The target is an Imm1 family immunity protein from Allokutzneria, possibly just one domain of it.

Target sequence: MTAVLHAWYDVRDEDGEVLDGAEATDELLTRLAAQPGAVMVALFRATDLENYPPPIELFVGLGGGLDVGVMQCGDDDGVWASRAPENSEWEAVSYSYMGVGHDFPNNTVIPLVQIRAAVHEFAVTGMRPETVAWQRLR

Starting binder: MAVIAAGPEADGVVRRWLRRLAAELPDPEVILVEDPDGRRYPGLEFDPEEASPEARERAERLRRWLERR

In silico complex, binder last:
Amino acid sequence: MTAVLHAWYDVRDEDGEVLDGAEATDELLTRLAAQPGAVMVALFRATDLENYPPPIELFVGLGGGLDVGVMQCGDDDGVWASRAPENSEWEAVSYSYMGVGHDFPNNTVIPLVQIRAAVHEFAVTGMRPETVAWQRLR
Amino acid sequence: MAVIAAGPEADGVVRRWLRRLAAELPDPEVILVEDPDGRRYPGLEFDPEEASPEARERAERLRRWLERR
Repeated sequence: MTAVLHAWYDVRDEDGEVLDGAEATDELLTRLAAQPGAVMVALFRATDLENYPPPIELFVGLGGGLDVGVMQCGDDDGVWASRAPENSEWEAVSYSYMGVGHDFPNNTVIPLVQIRAAVHEFAVTGMRPETVAWQRLR
Repeated sequence: MAVIAAGPEADGVVRRWLRRLAAELPDPEVILVEDPDGRRYPGLEFDPEEASPEARERAERLRRWLERR
């Protein structure tokens, strides 16, 4: 039994989108990745939304028809971003969440296939995914 | 008086939490908070000395969570 995720990415959608299972989750990621704009989606486990505030939140940045993106995770220990394997310095990339732009170092950009795996892990464990290397943002 | 503000990235989760906090407070007021750039966001104003210890603690946890984001 796969846990249910709730997703926020559309400023007009107060209630968020329910992702009931892995197929629904993958379909959303595919749809957002195909959009021309670079966006972020906030993901929460349905069971964590009963907590006030929730213990962890996971953001995914993607779009532009690209097969890469970024991840950001907030928990009690801090705010973490994905870390690409040893990379040269690159220009920052930007993703919009609720109309607010967020800049990320280019060394945060990882393959979409890795993002999918990490999101599925998060849905099951409720913890910051171990399939992603993380760096502290703050 | 204390204020908890949603900030520029207010989503349904933030609004849900503010509504739940408001229900725990005596006589809260919904206000607009202006940041240094002139942008305005909803906030919740209340008297911390009239709030229960539990409500004050939850307000502080929400403030920290919003700041972390």

Every structure and binding outcome here was computed rather than measured.

## Design 1: R68N

Predicted engagement of the target by the R68N variant persisted essentially unchanged. The binder's Arg68 had lain against target Asp75 and Val79 and hydrogen-bonded to the Asp75 backbone. The shorter asparagine kept only a backbone hydrogen bond to target Arg138, so the long side chain seemed dispensable here. The starting binder remained the baseline.

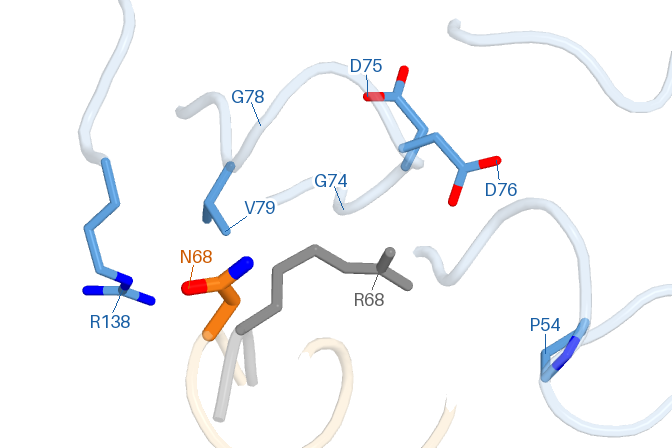
R68N near target Asp75, Val79 and Arg138, with the old side chain gray, the new one orange and target residues blue. The close-ups each come from a single predicted structure, whose polar contacts are dashed; the discussion ignores those that don't recur across predictions.

## Design 2: E9N and L21F

Let's talk about E9N with L21F. The pair made little difference to predicted binding and was not kept. Binder Asn9 preserved glutamate's hydrogen bond to target His102 while shifting from Val100 to Tyr97. Binder Phe21 retained leucine's hydrogen bond to target Tyr52, which used the binder's backbone and so needed no particular side chain.

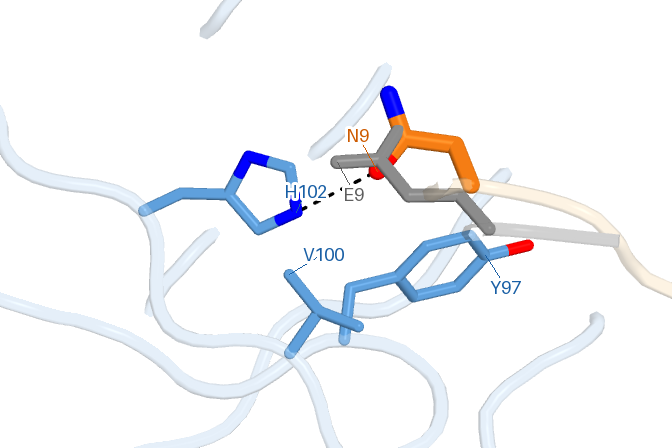
E9N beside target Tyr97, Val100 and His102.

## Design 3: R19M

As for R19M, the binder ended up binding about as well as before in the model, and the baseline stood. Neutral methionine gave up Arg19's salt bridge to target Glu14 and found no lasting replacement. Binder Arg15 also paired with that glutamate, which may have cushioned the loss.

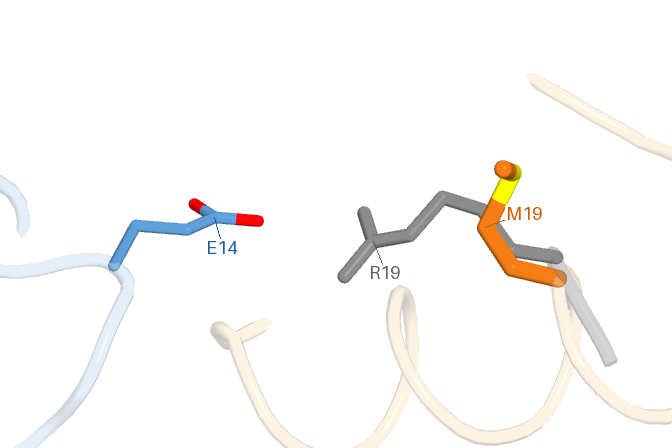
R19M with target Glu14.

## Design 4: R15M

Modelled engagement by the R15M variant stayed level, leaving the baseline in place. Arg15 had rested against target Glu14 and formed a salt bridge with it, whereas methionine only grazed it. Either binder arginine was apparently expendable on its own, as is common for charge pairs that compete with water.

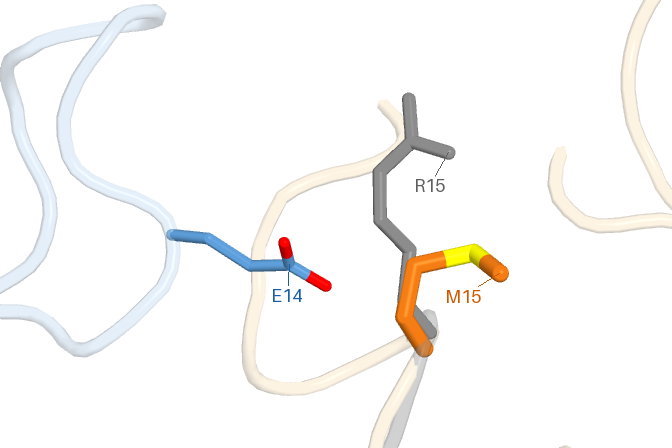
R15M with target Glu14.

## Design 5: L62V

Let's talk about L62V. It left predicted binding much the same and was not adopted. Leucine, in the binder's second helix, had only brushed target Pro53, while valine settled against Tyr52. A somewhat smaller branched hydrophobe evidently served, although its new contact brought no clear gain.

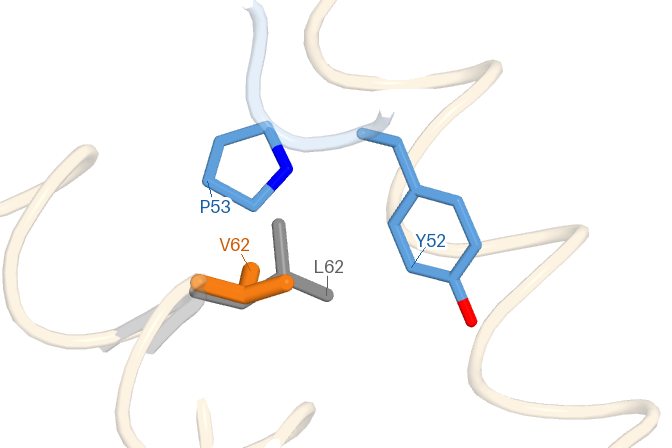
L62V beside target Tyr52 and Pro53.

## Design 6: W17L

As for W17L, the binder ended up with better predicted binding, and this became the baseline. Tryptophan, in the first helix, had covered target Asn51, Tyr52 and Pro54, whereas leucine touched only Tyr52. However, binder Arg20 gained hydrogen bonds to the backbone of target Leu49 and Glu50, and binder Glu24 reached Tyr52. Removing the bulky indole may have let the helix sit more comfortably against this stretch.

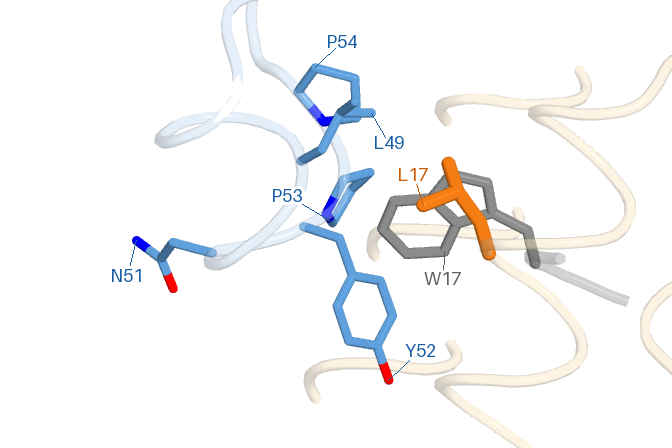
W17L against target Leu49 and the Asn51 to Pro54 loop.

## Design 7: V13F

Computed engagement by the V13F variant waned, so the W17L baseline stayed. Phenylalanine kept valine's contacts with target Trp8 and Phe44 and added Leu49 and Pro54. Meanwhile, binder Trp65 lost target Phe44, binder Glu24 left Tyr52, and binder Arg58 lost its hydrogen bond to that tyrosine's backbone. The ring probably crowded a site better suited to valine.

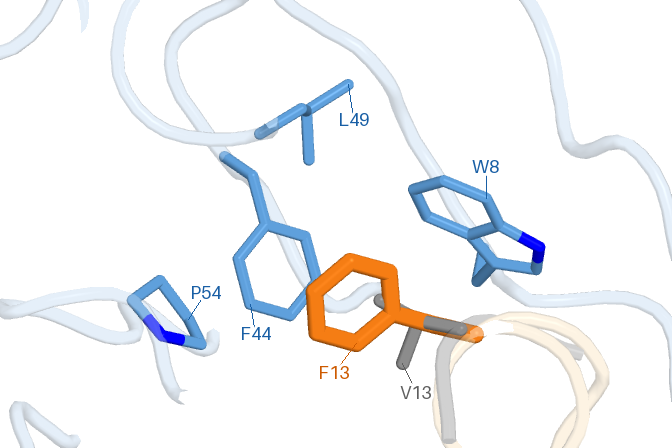
V13F among target Trp8, Phe44, Leu49 and Pro54.

## Design 8: W65Y

Let's talk about W65Y. It did not noticeably change expected binding, and tryptophan stayed. Both rings lay against target Pro53, Pro54 and Glu57. Tyrosine gave up the Phe44 contact and exchanged a hydrogen bond to the Pro54 backbone for one to Glu57. Flat aromatic faces pair well with prolines, which may be why either ring served.

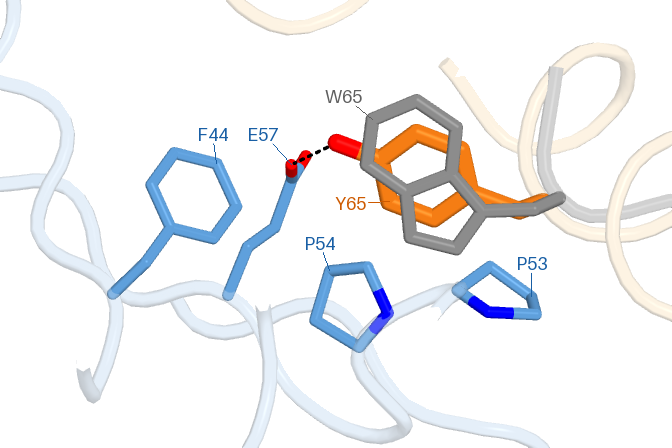
W65Y with target Phe44, Pro53, Pro54 and Glu57.

## Design 9: E9L and L17F

As for E9L with L17F, the binder ended up binding better in the prediction, and both entered the baseline. Binder Leu9 replaced glutamate's hydrogen bond to target His102 with packing against His102 and Tyr97. Binder Phe17 extended leucine's Tyr52 contact to target Leu49 and Pro54. Both plausibly buried more nonpolar surface, but their contributions could not be separated.

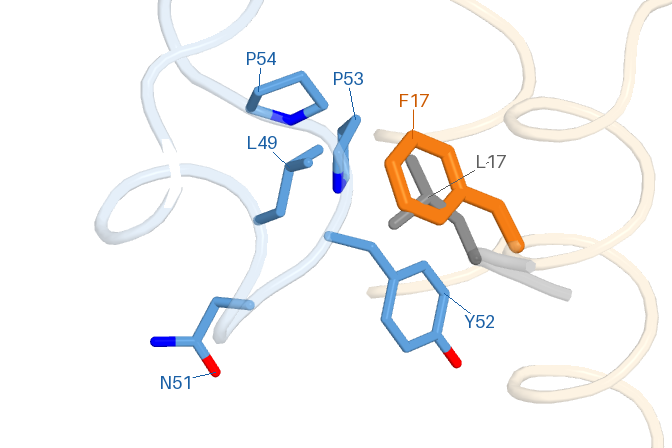
L17F against target Leu49 and the Asn51 to Pro54 loop.

## Design 10: L21N and R69Y

Predicted engagement by the L21N and R69Y variant fell sharply, and neither substitution was kept. No reliable bound arrangement emerged, so there were no new contacts to interpret. In the baseline, binder Leu21 had a backbone hydrogen bond to target Tyr52, and binder Arg69 had a salt bridge to target Glu57. Tyrosine could not supply that charge, though either change might have been responsible.

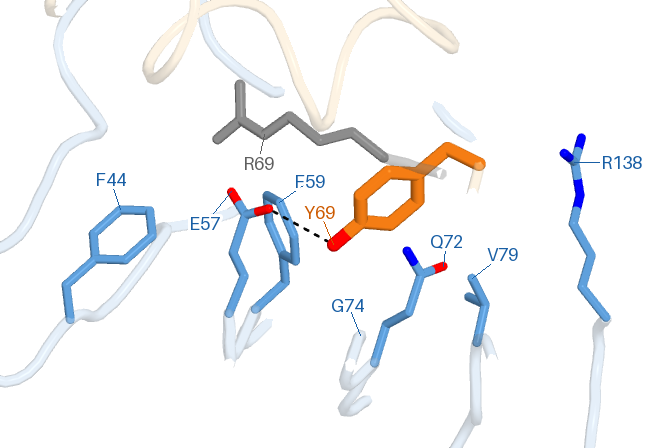
R69Y near target Glu57, Phe59 and Arg138.

## Design 11: L62A

Let's talk about L62A. It hurt predicted binding badly and was discarded. Leucine had only skimmed target Tyr52 and Pro53, and alanine still skimmed Pro53, while binder Trp65 lost Phe44 and gained a hydrogen bond to Glu57. These shifts hardly explained so large a drop. Since valine had been tolerated earlier, this position may need enough hydrophobic bulk to brace the binder's own helices.

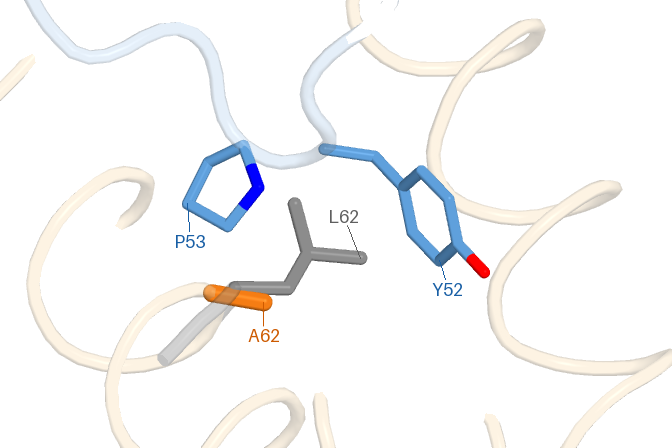
L62A beside target Tyr52 and Pro53.

## Design 12: V14A

As for V14A, the binder ended up with stronger modelled binding, making this the new baseline. Neither valine nor alanine had a lasting target contact. Elsewhere, binder Glu24 and Leu62 came against target Tyr52, and binder Arg20 added a backbone hydrogen bond to it. The benefit was presumably indirect, perhaps because alanine favors a helix more than valine does.

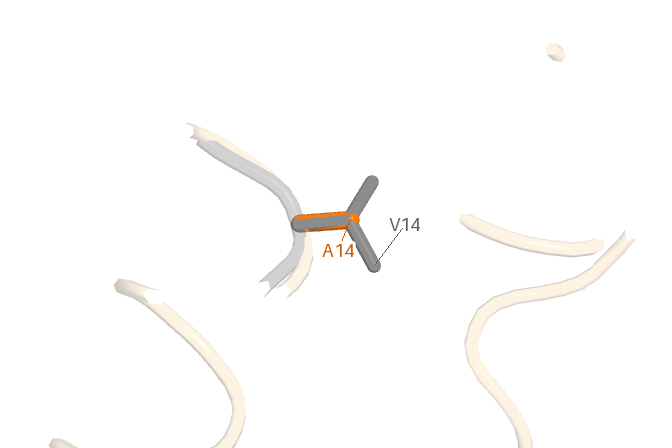
V14A, with no target residue close enough to be drawn.

## Design 13: L21E

Predicted engagement by the L21E variant weakened, and leucine was retained. Glutamate still lay against target Tyr52 and hydrogen-bonded to it, but neighboring binder Arg20 lost its backbone bond to Tyr52 and its contact with Asn51. A carboxylate is costly to strip of water, so it may have suited this aromatic neighbor less than leucine did.

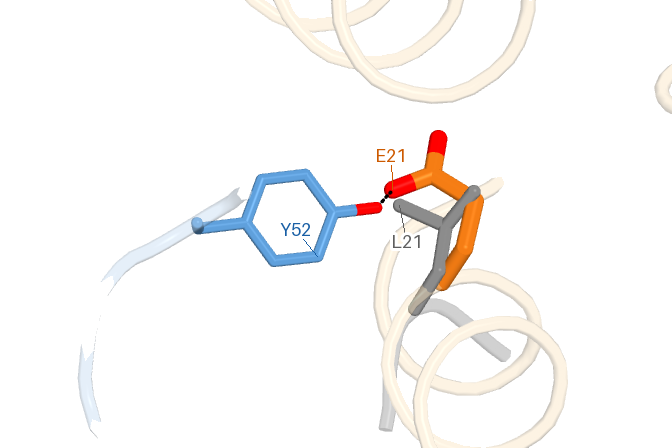
L21E beside target Tyr52.

## Design 14: L9I and F17W

Let's talk about L9I with F17W. Together they greatly reduced expected binding, and the baseline held. Binder Ile9 added target His102 to leucine's Phe59 and Tyr97 contacts, and binder Trp17 added target Asn51 to phenylalanine's set. Yet binder Arg20 lost its hydrogen bonds to the target's Leu49 and Glu50 backbone. This mirrored W17L and cast suspicion on tryptophan's bulk, without clearing isoleucine.

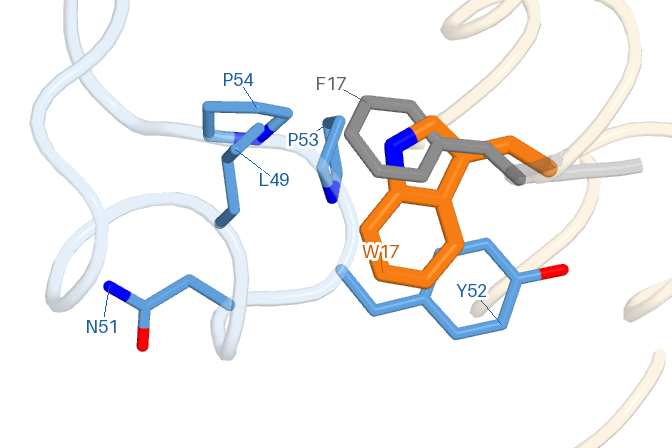
F17W against target Leu49 and the Asn51 to Pro54 loop.

## Design 15: R69K

As for R69K, the binder ended up binding far worse in the model, so arginine stayed. Lysine preserved the salt bridge to target Glu57, but the backbone hydrogen bond to target Arg138 disappeared, and binder Leu9 left target Tyr97. Positive charge alone was apparently insufficient. Arginine's longer reach and flat guanidinium group may have held the binder's C-terminus in a way lysine could not.

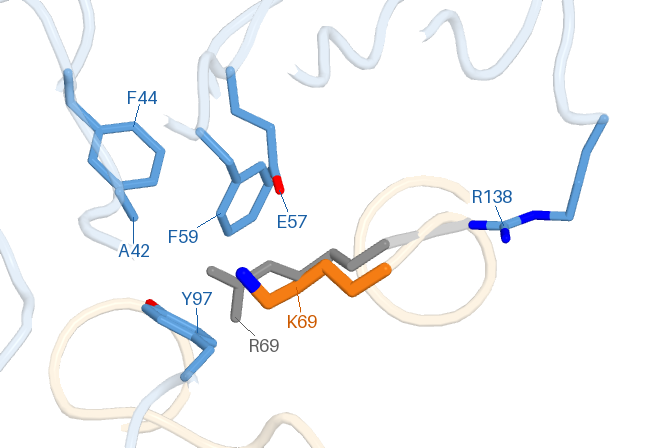
R69K near target Glu57, Phe59 and Arg138.

## Design 16: R20K and L62K

Computed engagement by the R20K and L62K variant dropped steeply, and both were rejected. The model could not place this binder with confidence. Arg20 had hydrogen-bonded to the backbone of target Leu49 and Glu50, an arrangement lysine's single amine would struggle to copy. Leu62 had rested on target Tyr52, at a position that seemed to need hydrophobic bulk. Either loss could have mattered.

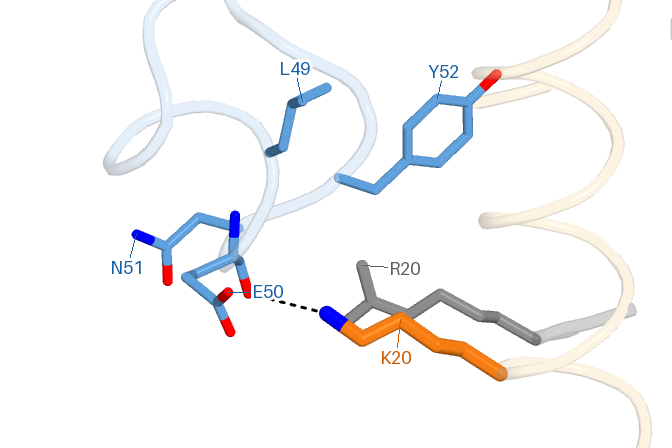
R20K with target Leu49, Glu50, Asn51 and Tyr52.

## Design 17: F17Y and L21D

Let's talk about F17Y with L21D. The pair severely hurt predicted binding, gave no trustworthy complex and was dropped. Binder Phe17 and Leu21 had both packed against target Tyr52, and both replacements brought polar groups to that patch. Aspartate was suspect given the L21E result and its poor helix propensity, but the added hydroxyl could also have contributed.

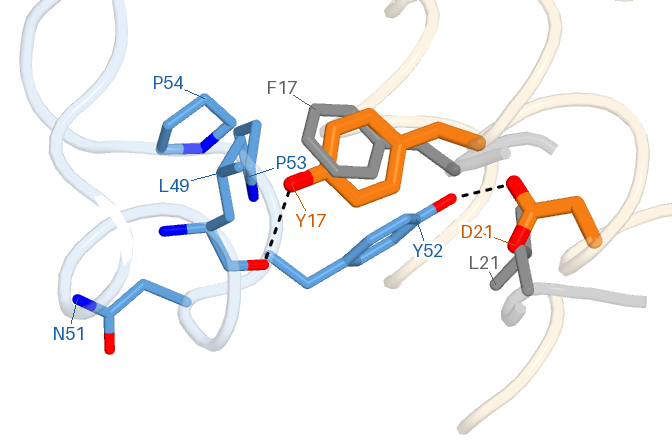
F17Y and L21D near target Leu49 and the Asn51 to Pro54 loop.

## Design 18: R68N and R69K

As for R68N with R69K, the binder ended up with much weaker predicted binding, and the baseline stood. Binder Asn68 lost arginine's contacts with target Asp75 and Val79 and its salt bridge to Asp76. Binder Lys69 kept both the Glu57 salt bridge and the backbone bond to target Arg138, so preserving those was not enough. R69K had been very costly alone and R68N neutral on the starting binder, making lysine the likelier cause.

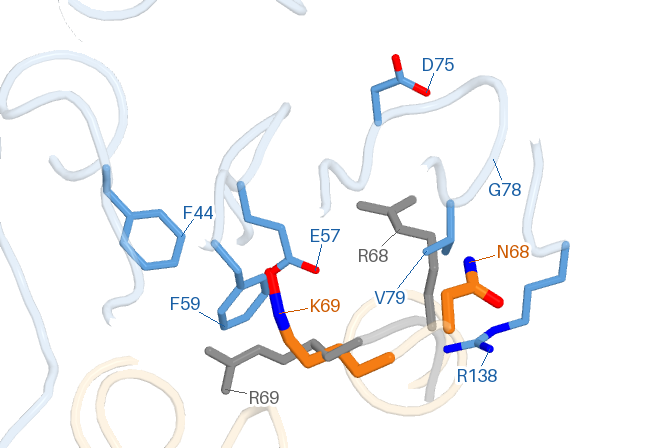
R69K and R68N near target Glu57, Asp75, Val79 and Arg138.

## Design 19: D11L and F17H

Modelled engagement by the D11L and F17H variant declined heavily, and neither was carried forward. Binder Leu11 still touched target Met98, but lost aspartate's packing on Tyr97 and bonded to it through backbone instead. The smaller, more polar binder His17 kept target Tyr52 and Pro54 but lost Leu49. Both sites may have suffered, and the blame could not be divided.

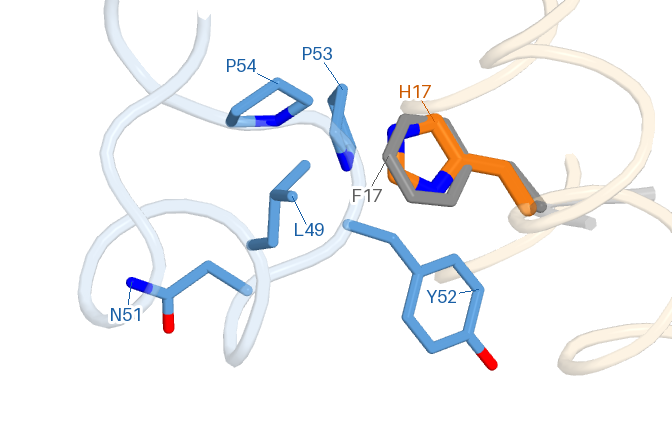
F17H against target Leu49 and the Asn51 to Pro54 loop.

## What the predictions favor

The best binder was design 12, which differed from the start by E9L, V14A and W17F. It had far better predicted binding and a confidently modelled interface.

Final binder: MAVIAAGPLADGVARRFLRRLAAELPDPEVILVEDPDGRRYPGLEFDPEEASPEARERAERLRRWLERR

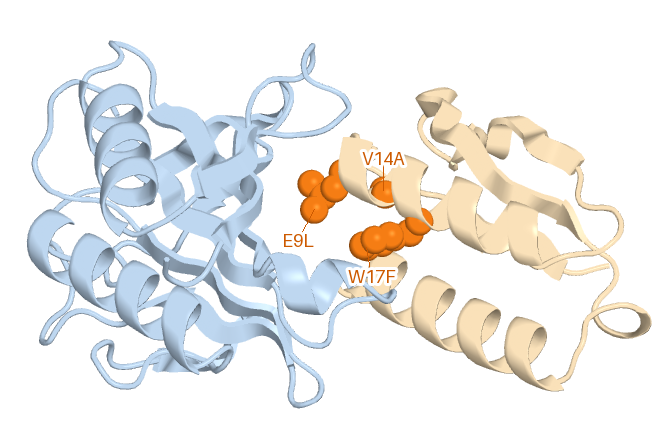
The final complex, with the target pale blue, the binder pale orange and side chains that differ from the start as orange spheres.

The predictions favored a close fit around the target's Leu49 to Pro54 stretch, especially Tyr52. On the binder, that meant a medium-sized hydrophobe at 17, with phenylalanine in the best design, leucine at 21, and Arg20 reaching the target backbone. The second helix contributed an aromatic at 65 over the target's prolines and leucine or valine at 62. Small side chains suited the early first helix, with valine at 13 against target Trp8 and Phe44, and alanine at 14 away from the target.

Elsewhere, the models favored arginine specifically at binder position 69, facing target Glu57. Binder Leu9 and Asp11 covered target Tyr97, though neither was tested alone. Binder Arg15, Arg19 and Arg68 were individually replaceable in the starting design.

The changes to avoid, by these predictions, were extra bulk at binder position 13, tryptophan at 17, an acid at 21, alanine at 62 and lysine at 69. Polar rings at 17 and lysine at 20 or 62 also looked risky, but appeared only in pairs. Extra contacts at one position were a poor guide when they came at the expense of neighboring ones.